# A Fungal Kinase Domain and the Antibody That Covers It: A Study in Substitutions

The surface at issue combines three kinds of structure. A β-strand offers its backbone and a run of mostly nonpolar side chains, a helix presents a tryptophan beside polar and acidic neighbours, and the surrounding loops carry several acidic residues. It belongs to a serine/threonine-protein kinase from the fungal group leotiomyceta, and the sequence studied may be only one domain of it. Such enzymes transfer phosphate to serine or threonine side chains.

The binder is an antibody Fv, a VH domain paired with a VL domain. The structures and binding effects described here are all computed predictions, not laboratory findings.

Target: MAFLGALESALAHLHNLGLAHNDLNPANILISETGMPVLIDFDSCRPIGQRLLHSRGTPGWTDESDSWDTSEIRHDTFAIEKIRGWLDEQLKVVGPTL

Starting binder: VH: QVQLVQSGAEVKKPGSSVKVSCKASGGTLSAYPVSWVRQAPGQGLEWMGWIMPVLGMINYAQKFQGRVIITADESSNTAYMELNSLKSEDTAVYYCAKPSPNSQGLYSLQDLPIFAIWGQGTMVTVSS VL: DIVLTQTPLSLPVSLGDQASISCRSSQSLLHSNGNSYLHWYLQKPGQSPKLLIYKASNRASGVPDRFSGSGSGTDFTLKISRVEAEDLGVYFCSQSFDYSPVTFGAGTKLELK

Modelled complex:
Amino acid sequence: MAFLGALESALAHLHNLGLAHNDLNPANILISETGMPVLIDFDSCRPIGQRLLHSRGTPGWTDESDSWDTSEIRHDTFAIEKIRGWLDEQLKVVGPTL
Amino acid sequence: QVQLVQSGAEVKKPGSSVKVSCKASGGTLSAYPVSWVRQAPGQGLEWMGWIMPVLGMINYAQKFQGRVIITADESSNTAYMELNSLKSEDTAVYYCAKPSPNSQGLYSLQDLPIFAIWGQGTMVTVSS
Amino acid sequence: DIVLTQTPLSLPVSLGDQASISCRSSQSLLHSNGNSYLHWYLQKPGQSPKLLIYKASNRASGVPDRFSGSGSGTDFTLKISRVEAEDLGVYFCSQSFDYSPVTFGAGTKLELK
Repeated sequence: MAFLGALESALAHLHNLGLAHNDLNPANILISETGMPVLIDFDSCRPIGQRLLHSRGTPGWTDESDSWDTSEIRHDTFAIEKIRGWLDEQLKVVGPTL
Repeated sequence: QVQLVQSGAEVKKPGSSVKVSCKASGGTLSAYPVSWVRQAPGQGLEWMGWIMPVLGMINYAQKFQGRVIITADESSNTAYMELNSLKSEDTAVYYCAKPSPNSQGLYSLQDLPIFAIWGQGTMVTVSS
Repeated sequence: DIVLTQTPLSLPVSLGDQASISCRSSQSLLHSNGNSYLHWYLQKPGQSPKLLIYKASNRASGVPDRFSGSGSGTDFTLKISRVEAEDLGVYFCSQSFDYSPVTFGAGTKLELK
């Protein structure tokens, strides 16, 4: 869907700047009246590789096997796949054949 | 300030269908879900389903699956709820409802099913 | 579906009284993001429902500060510190924990003694 593509592009831009968000979940994503995602709550955002002192992400949106020692791109990519699955559950409840 | 204005009251026979409209003013329908909630006389509120065109999401409560069709026409800024095979127990006021944006006109993805704005209601009476 | 149980179903009051309404959920409404997805609506006679409280304790825009919500997980309370005539009507709790289906409590009628 176009929304997820736009969200992935925003994260790719952040990652190209050498930063990871580290706390992606649906509460930290807003949507504009034109359907565009807006990332918020950058309190956990750190340069990739830098130690995370106070942030562990949000339970349910993190890989529990991850140590969460440092700011990492994989924290954001894991969260995006969880968000995709969460949105897909809404389509399955409606009952369309995919 | 978005307002939701619904179509007028209807009297229907059992076995027929009804299509209620809900027109948004002051915003667009595509950026938020429009939910449909009904209330039988003297009874509580019952969620029927919702549509959010920008995410391609349509969701129906299990009780209404197969009888309800929720659609949106973005060009007229109007959502519709059609209920088929009407029975006397479908006599109710039908409401549309939506979330409210923040001060910047943005909607929290997690908070979309919170009904901040309601239409005035449409009475549908099913009688033989 | 998540069942919400409201108590009491009818609450007679005098104007100026404090009122307290309970909503109990069949399962936890505490989301992993730290919010409890329990909301309160007031339906005045002859009117559409109006959002009062969202996510357990947040007052909706324009709602007087005499309304307060509390609770987390399964047990929630709406309080009115000083009941006014405009507060009379039916109060519904509602949950949006799994996004959908949205469910409602049976309602609590706040009425004059």

Numbering runs sequentially along each chain and does not follow an antibody scheme. Binder residues are marked VH or VL; a residue without either label is the target's.

In the starting model, CDR-H3 of VH lay along the strand. VH Tyr107 and VH Leu109 paired with it backbone to backbone, while the VH Leu109 side chain packed against Pro26, Ile29 and Trp86. CDR-H2 reached Phe3, Ile31 and Gln90, and VL approached Trp86 and Gln90 through CDR-L3. In each round, substitutions were made in the best design so far, called the reference.

## Round 1: VH Y107I

VH Tyr107 sits in CDR-H3, where its backbone hydrogen-bonded to the backbone of Ile31. The substitution put isoleucine in its place.

Y107I likely makes the binder a much tighter one than the reference, and it became the new reference. The backbone pairing with Ile31 remained. Nearby, VH Tyr32 now packed on Ile31 and Ser32, and its side chain hydrogen-bonded to the backbone of Ile31. A plausible reason is that a fully nonpolar side chain suits this position better than one with a polar hydroxyl.

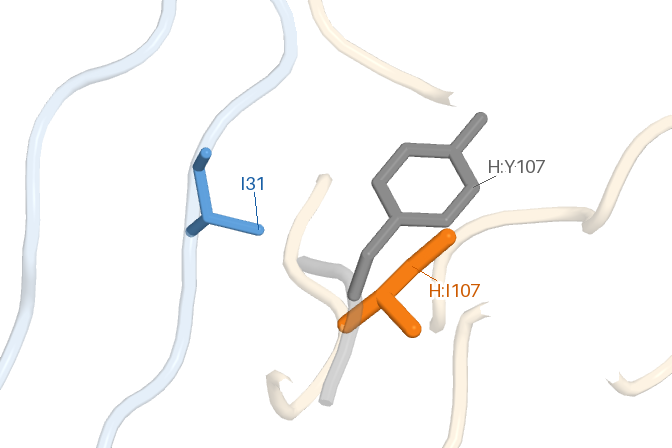
VH Y107I beside the target's Ile31, with the old side chain in gray, the new one in orange and target residues in blue. Dashes in these pictures mark polar contacts in a single prediction; a bond that most other predictions lack is treated as absent in the text.

## Round 2: VH P101F, S108G and L109Y

Three CDR-H3 residues changed together. VH Pro101 only grazed Glu33, and VH Ser108 packed on Ala27. VH Leu109 packed on Phe3, Pro26, Ile29, Ile31 and Trp86, and its backbone paired with Pro26 and Ile29.

Within the binding region, this trio is predicted to disfavor binding to the target strongly, so the reference was kept. VH Phe101 gained packing on Ser32 and Glu33, but VH Gly108 made only slight contact with Leu30, and VH Tyr109 kept only Trp86. VH Tyr32 and VH Gln110 also lost hydrogen bonds to the strand region. The likeliest loss is the broad nonpolar packing of VH Leu109, although the three changes cannot be separated.

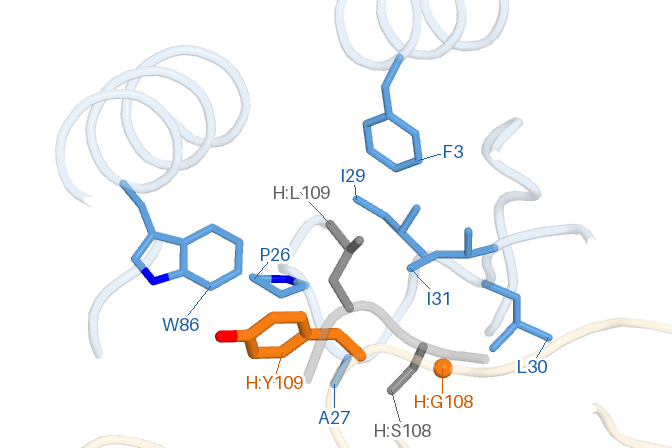
VH L109Y and S108G, with the target's Phe3, Pro26, Ala27, Ile29, Leu30, Ile31 and Trp86.

## Round 3: VH I107E

This round returned to CDR-H3 position 107, where VH Ile107 paired backbone to backbone with Ile31. Glutamate replaced it.

The interface with the target after I107E is plausibly less stable, and the reference did not change. The backbone pairing survived, VH Pro101 packed on Glu33 and VH Leu112 on Ile31, while VH Tyr32 lost its hydrogen bond to the backbone of Glu33. The gains in contact do not account for the result. A charged side chain at a position that favored a nonpolar one is the probable cost.

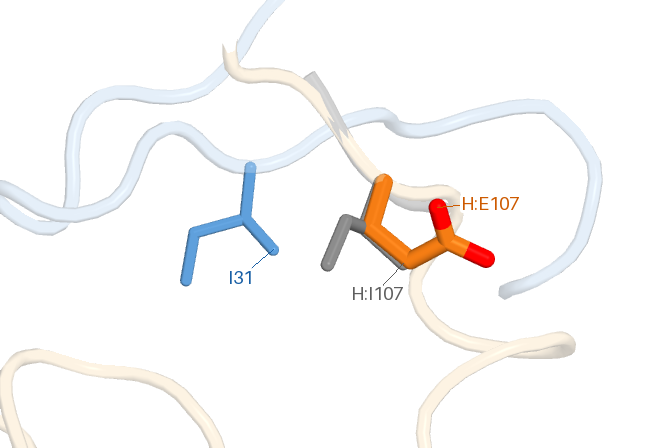
VH I107E beside the target's Ile31.

## Round 4: VH I107S

Serine was placed at the same position, again replacing VH Ile107 and its backbone pairing with Ile31.

I107S likely makes a much looser binder than the reference, which therefore stayed in place. The model could not place this variant reliably against the target, so its contacts cannot be read. Serine is both smaller and more polar than isoleucine, and the loss of nonpolar bulk may explain the prediction.

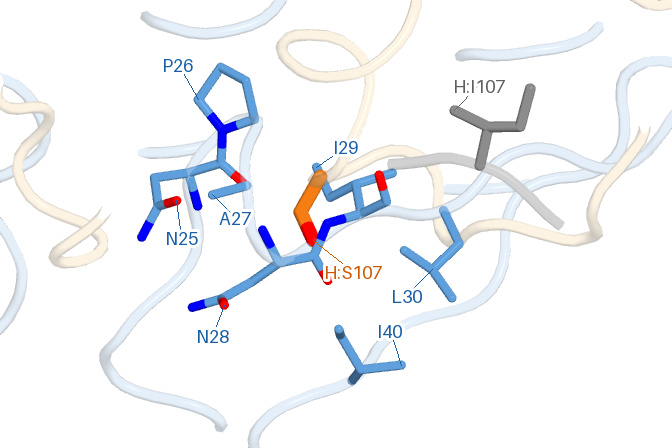
VH I107S, laid onto the earlier design's pose, with the target's Asn25, Pro26, Ala27, Asn28, Ile29, Leu30 and Ile40.

## Round 5: VH Q110I and VL Y99Q

One substitution fell in each chain. VH Gln110, late in CDR-H3, packed on Ala27 and paired through its backbone with Pro26. VL Tyr99, in CDR-L3, packed on Trp86.

The pair is predicted to disfavor binding to the target, and the reference was retained. VH Ile110 packed on Pro26 and Ala27 but no longer had the backbone pairing. VL Gln99 still packed on Trp86, and VH Met57 gained contact with Leu87. One possible reason is that glutamine offers Trp86 a less favorable, nonaromatic partner, but the pair leaves each residue's share unresolved.

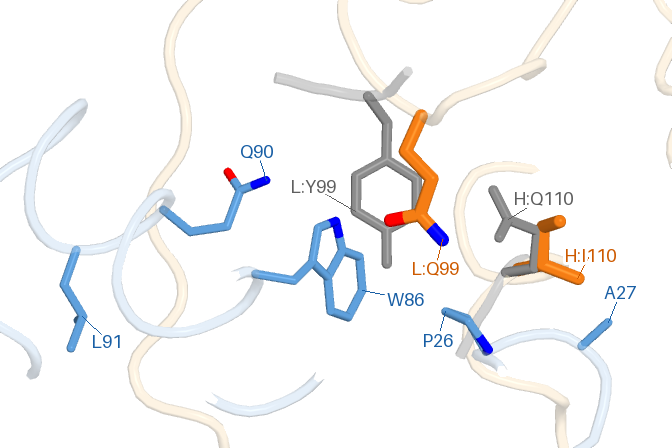
VH Q110I and VL Y99Q, with the target's Pro26, Ala27, Trp86, Gln90 and Leu91.

## Round 6: VH Y32H and L106I

VH Tyr32, in CDR-H1, packed on Ile31, Ser32 and Glu33, and its side chain hydrogen-bonded to the backbone of Ile31 and Glu33. VH Leu106, in CDR-H3, packed on Leu30, Ser32 and Val38. Histidine and isoleucine took their places.

With both substitutions, the interface is plausibly less stable than the reference's, so neither was carried forward. VH His32 kept its packing and bonded to the backbone of Ile31 and Ser32. VH Ile106 exchanged Val38 for Ile31. VH Asn59 and VH Gly105 even gained contacts, with Gln90 and Glu33 respectively. The contact changes do not explain the outcome, and the two effects remain entangled.

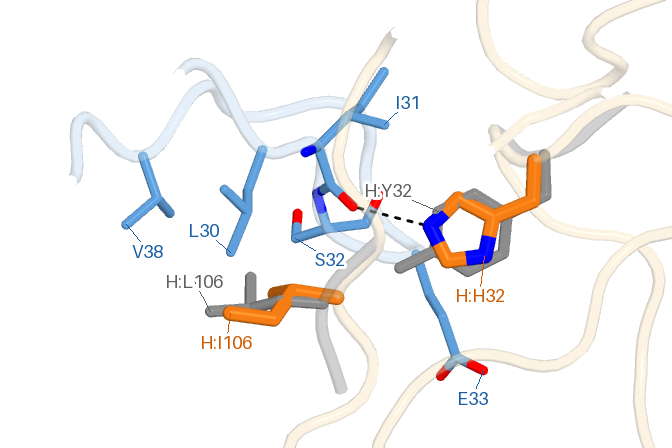
VH Y32H and L106I, with the target's Leu30, Ile31, Ser32, Glu33 and Val38.

## Round 7: VH S108D and L109M

Two adjacent CDR-H3 residues changed. VH Ser108 packed on Ala27. VH Leu109 packed on Phe3, Pro26, Ile29, Ile31 and Trp86 and paired through its backbone with Pro26 and Ile29.

S108D and L109M together likely make the binder looser than the reference, which stood. VH Asp108 packed on Ala27 and Leu30. VH Met109 preserved the backbone pairing and most of the packing, but traded Trp86 for Leu87. VH Gln110 lost its backbone pairing with Pro26, and VL Ser32 lost a hydrogen bond to Thr58. Placing a charge against the nonpolar Ala27 and Leu30 may have been unfavorable, though the pair does not isolate it.

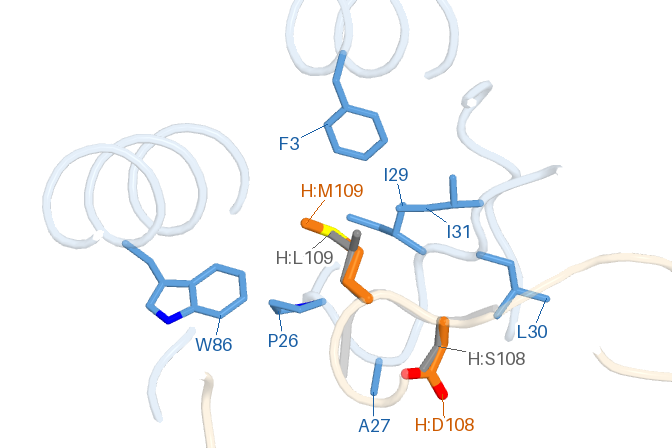
VH L109M and S108D, with the target's Phe3, Pro26, Ala27, Ile29, Leu30, Ile31 and Trp86.

## Round 8: VH Q110L

Here VH Gln110 changed alone. In the reference it packed on Ala27, with its backbone paired to that of Pro26.

Within the binding region, Q110L is predicted to disfavor binding to the target by a wide margin, and the reference was unchanged. No trustworthy placement emerged, so there are no new contacts to interpret. Loss of the polar side chain is one possible cause.

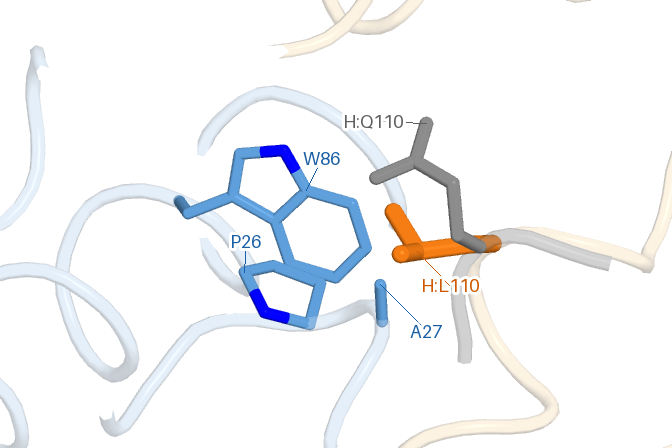
VH Q110L, laid onto the earlier design's pose, with the target's Pro26, Ala27 and Trp86.

## Round 9: VL Y99F

VL Tyr99 packed on Trp86 from CDR-L3. Phenylalanine keeps the aromatic ring but removes the hydroxyl.

The interface with the target after Y99F is plausibly about as stable as before, and the reference stayed as it was. VL Phe99 packed on both Trp86 and Gln90. VL Ser32 touched Thr58, and VL Ser100 formed a hydrogen bond with Gln90. Retention of the aromatic ring probably explains why so little changed.

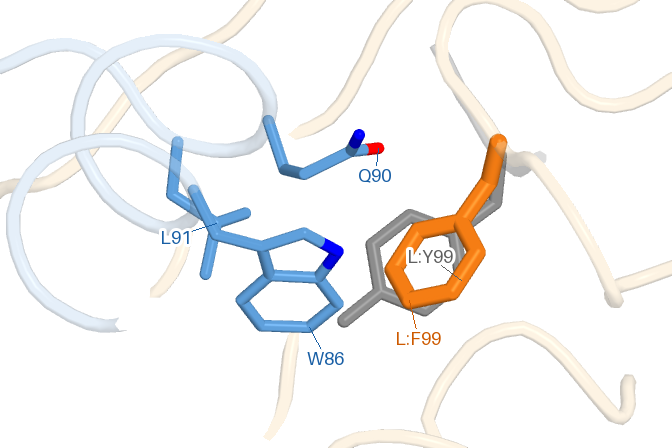
VL Y99F, with the target's Trp86, Gln90 and Leu91.

## Round 10: VL S100N

VL Ser100, next along CDR-L3, made only marginal contact with Gln90. Asparagine is larger and also polar.

S100N likely makes the binder neither appreciably tighter nor looser than the reference, and it was not adopted. The VL Asn100 side chain gained a hydrogen bond to the backbone of Glu89. That contact brought no clear predicted benefit, and the model does not show why.

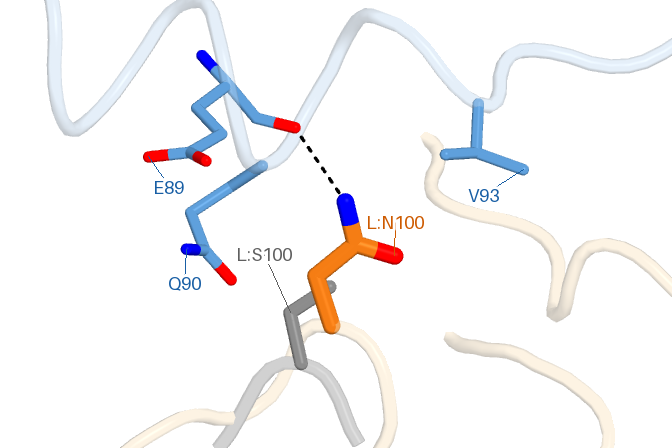
VL S100N, with the target's Glu89, Gln90 and Val93.

## Round 11: VH I58S, P101S and Q110Y

VH Ile58, in CDR-H2, lightly touched Leu91, Lys92 and Val94. VH Pro101 grazed Glu33. VH Gln110 packed on Ala27 and paired through its backbone with Pro26. All three changed at once.

The trio is predicted to have a roughly neutral influence on binding to the target, so the reference remained. VH Ser58 kept slight contact with Lys92, while VH Ser101 hydrogen-bonded to Glu33. VH Tyr110 packed on Pro26, Ala27 and Trp86, without the backbone pairing. VL also gained contacts with Pro59 and Ala27, while VH Ser108, VH Leu109 and VL Ser32 each lost one. These gains and losses may offset each other, but no single substitution can be judged.

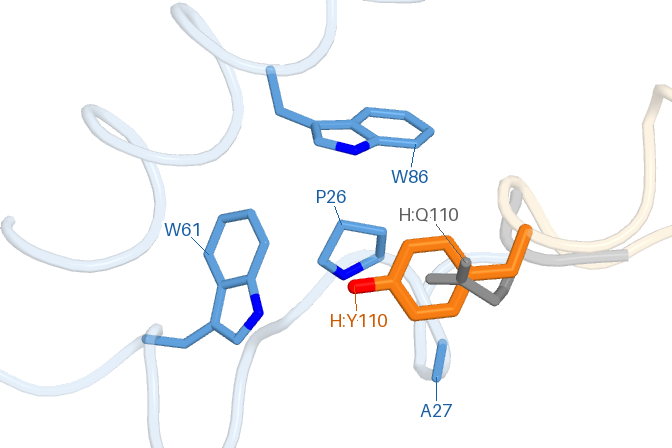
VH Q110Y, with the target's Pro26, Ala27, Trp61 and Trp86.

## Round 12: VH I58T

VH Ile58 was changed alone this time, from the same light contact with Leu91, Lys92 and Val94.

After I58T, the interface is plausibly about as stable as before, and the reference was kept. VH Thr58 paired backbone to backbone with Lys92. Since the original side chain contributed little contact, its replacement probably had little to disturb.

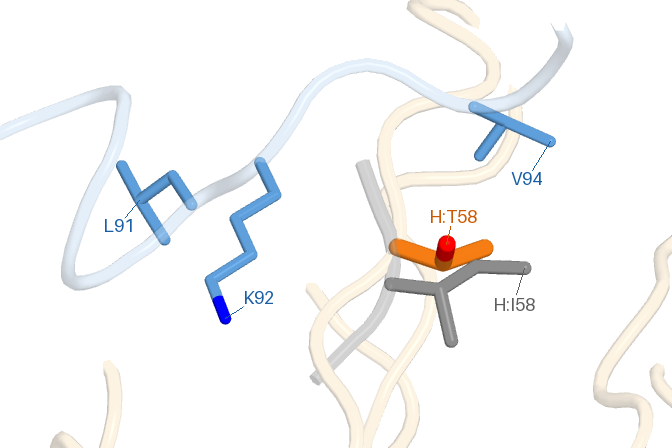
VH I58T, with the target's Leu91, Lys92 and Val94.

## Round 13: VH A31R and VL N33K

VH Ala31, in CDR-H1, paired backbone to backbone with Glu33. VL Asn33, in CDR-L1, barely reached Ala27. A basic residue entered at each position.

A31R and N33K together likely make the binder tighter than the reference, and the pair became the new reference. VH Arg31 packed on Glu33. VL Lys33 packed on Asp41 and formed a salt bridge with Asp43. VH Val54 also reached Glu33, and VL His31 reached Asn25. Opposite charges offer a sensible explanation, but this round alone does not divide the credit.

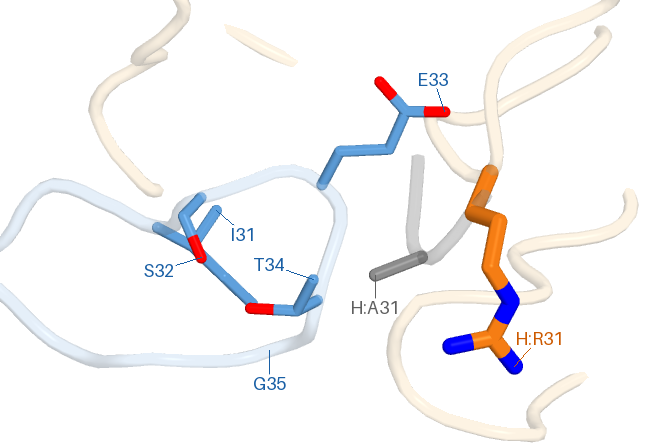
VH A31R, with the target's Ile31, Ser32, Glu33, Thr34 and Gly35.

## Round 14: VL H31Y

VL His31, in CDR-L1, packed on Asn25. Tyrosine took its place.

H31Y is predicted to have a broadly neutral influence on binding to the target, and the reference held. VL Tyr31 packed on Asn25 and Ala27 and hydrogen-bonded to Trp61. The contacts give no clear reason why these additions failed to register.

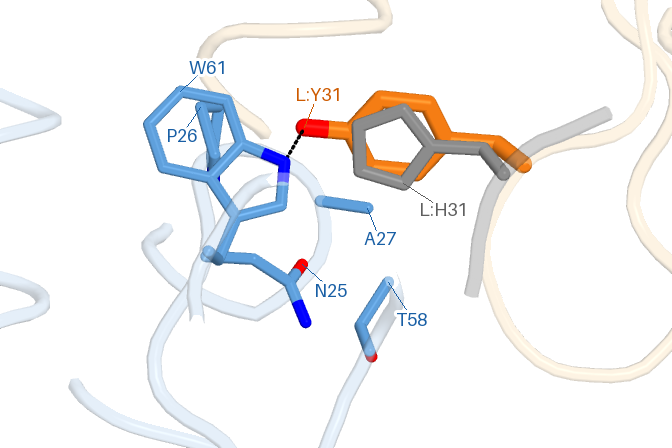
VL H31Y, with the target's Asn25, Pro26, Ala27, Thr58 and Trp61.

## Round 15: VL Y99I

In the current reference, VL Tyr99 packed on Trp86, Gln90 and Leu91, and its backbone hydrogen-bonded to Gln90. Isoleucine is nonpolar but not aromatic.

The interface with the target after Y99I is plausibly about as stable as before, and the reference was unchanged. VL Ile99 packed on Pro26 and Trp86, while VL His31 lost its contact with Asn25. Nonpolar packing on Trp86 may compensate for the missing ring.

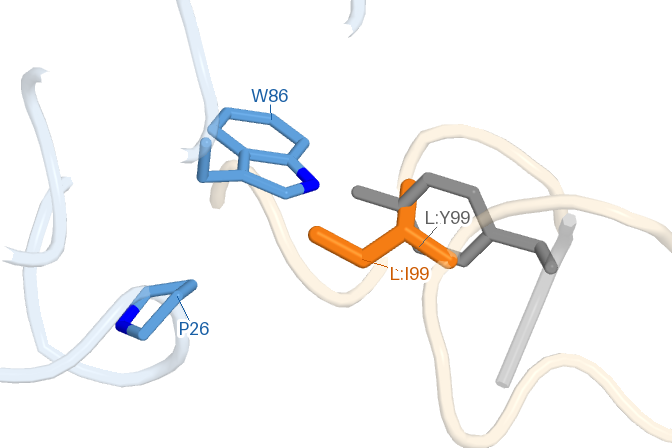
VL Y99I, with the old binder laid onto the new pose, and the target's Pro26 and Trp86.

## Round 16: VH R31S

VH Arg31 packed on Glu33 from CDR-H1. Serine removed its charge and much of its length.

R31S likely makes the binder neither noticeably tighter nor looser than the reference, which was retained. VH Ser31 still packed on Glu33, and VH Val54 shifted its contact from Glu33 to Gly35. The arginine's charge therefore seems dispensable here, which makes VL Lys33 the likelier contributor to the gain in round 13, without proving it.

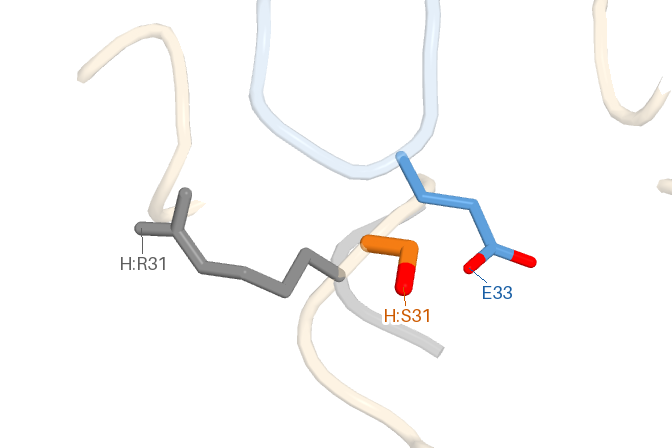
VH R31S beside the target's Glu33.

## Round 17: VL K33A and Y99D

VL Lys33 packed on Asp41 and formed a salt bridge with Asp43. VL Tyr99 packed on Trp86, Gln90 and Leu91, with a backbone hydrogen bond to Gln90. Alanine and aspartate replaced them.

Together, the substitutions are predicted to disfavor binding to the target, so the reference stayed. VL Ala33 only brushed Thr58. VL Asp99 packed on Glu89, which placed two like charges close together, while the backbone of VL Asp98 gained a hydrogen bond to Gln90. The lost salt bridge and the new repulsion are both plausible causes, in unknown proportion.

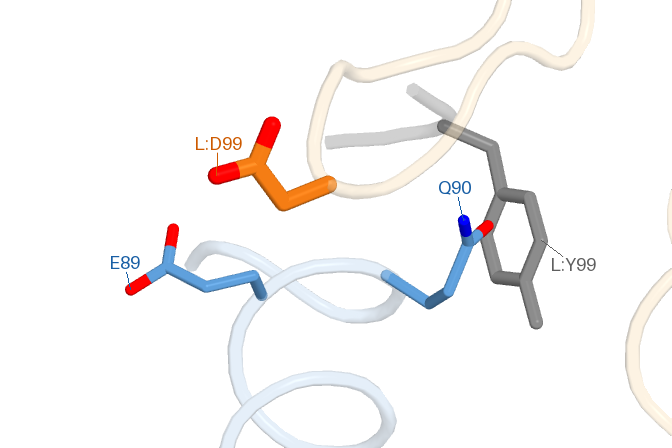
VL Y99D, with the old binder laid onto the new pose, and the target's Glu89 and Gln90.

## Round 18: VH Y32F and M57S, VL H31Y

VH Tyr32 packed on Ile31, Ser32 and Glu33 and hydrogen-bonded to the backbone of Ile31 and Glu33. VH Met57, in CDR-H2, packed on Met1, Leu91 and Val93. VL His31 packed on Asn25.

With these three substitutions, the interface is plausibly more stable than before, and the design became the new reference. VH Phe32 kept all its packing but lost the side-chain hydrogen bonds. The VH Ser57 side chain bonded to the backbone of Leu91, and VL Tyr31 packed on Asn25 and Ala27. VH Ser108 now bonded to the backbone of Pro26 and Ala27, although VH Gln110 lost its pairing with Pro26. VL H31Y had been neutral alone, so the gain may lie with the VH changes or with the combination.

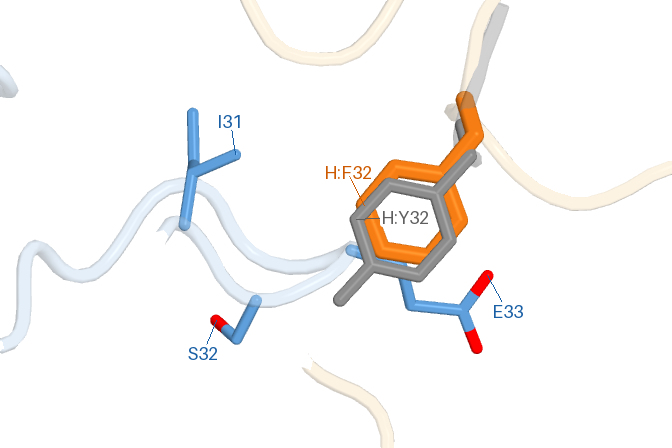
VH Y32F, with the target's Ile31, Ser32 and Glu33.

## The final design

The best design overall was that of round 18. It carries VH A31R, Y32F, M57S and Y107I with VL H31Y and N33K, and is predicted to bind far better than the starting binder.

Final binder: VH: QVQLVQSGAEVKKPGSSVKVSCKASGGTLSRFPVSWVRQAPGQGLEWMGWIMPVLGSINYAQKFQGRVIITADESSNTAYMELNSLKSEDTAVYYCAKPSPNSQGLISLQDLPIFAIWGQGTMVTVSS VL: DIVLTQTPLSLPVSLGDQASISCRSSQSLLYSKGNSYLHWYLQKPGQSPKLLIYKASNRASGVPDRFSGSGSGTDFTLKISRVEAEDLGVYFCSQSFDYSPVTFGAGTKLELK

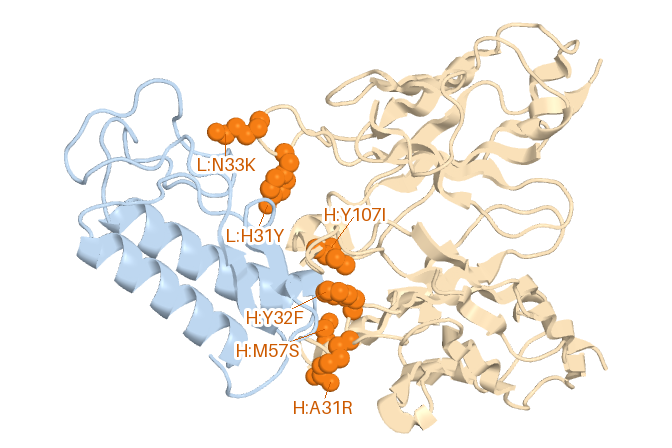
The whole final complex, with the target in pale blue, the binder in pale orange and the side chains that differ from the start as orange spheres.

## What this target wants from a binder

The predictions favor a CDR-H3 that lies along the strand with nonpolar side chains. VH position 107 gave the clearest lesson: isoleucine was favored over tyrosine, glutamate and serine. At VH 109, leucine reaches Phe3, Pro26, Ile29, Ile31 and Trp86. Tyrosine and methionine there appeared only in weaker combinations, so keeping leucine is the cautious choice, as it is at VH 106.

VH 110 seems to call for a side chain with some polar character. Leucine alone was strongly disfavored and isoleucine belonged to a weaker pair, whereas tyrosine was tolerated within a neutral trio.

At VL 99, which faces Trp86, an aromatic or nonpolar side chain serves: tyrosine, phenylalanine and isoleucine were predicted to be nearly equivalent. Aspartate is best avoided near Glu89, and glutamine has little support, though both were tested only in pairs.

At VL 33, lysine suits the acidic cluster of Asp23, Asp41 and Asp43. Its benefit is likely but was never isolated. At VH 32, an aromatic ring packs well on the strand, and phenylalanine belonged to the best combination, as did serine at VH 57.

Other positions look forgiving. VH 31 accepted arginine or serine, VH 58 isoleucine or threonine, VL 31 histidine or tyrosine, and VL 100 serine or asparagine. An added contact at such places did not reliably improve the prediction. The main things to avoid are charged or small polar side chains at VH 107, aliphatic ones at VH 110, and acidic ones facing the target's own acids.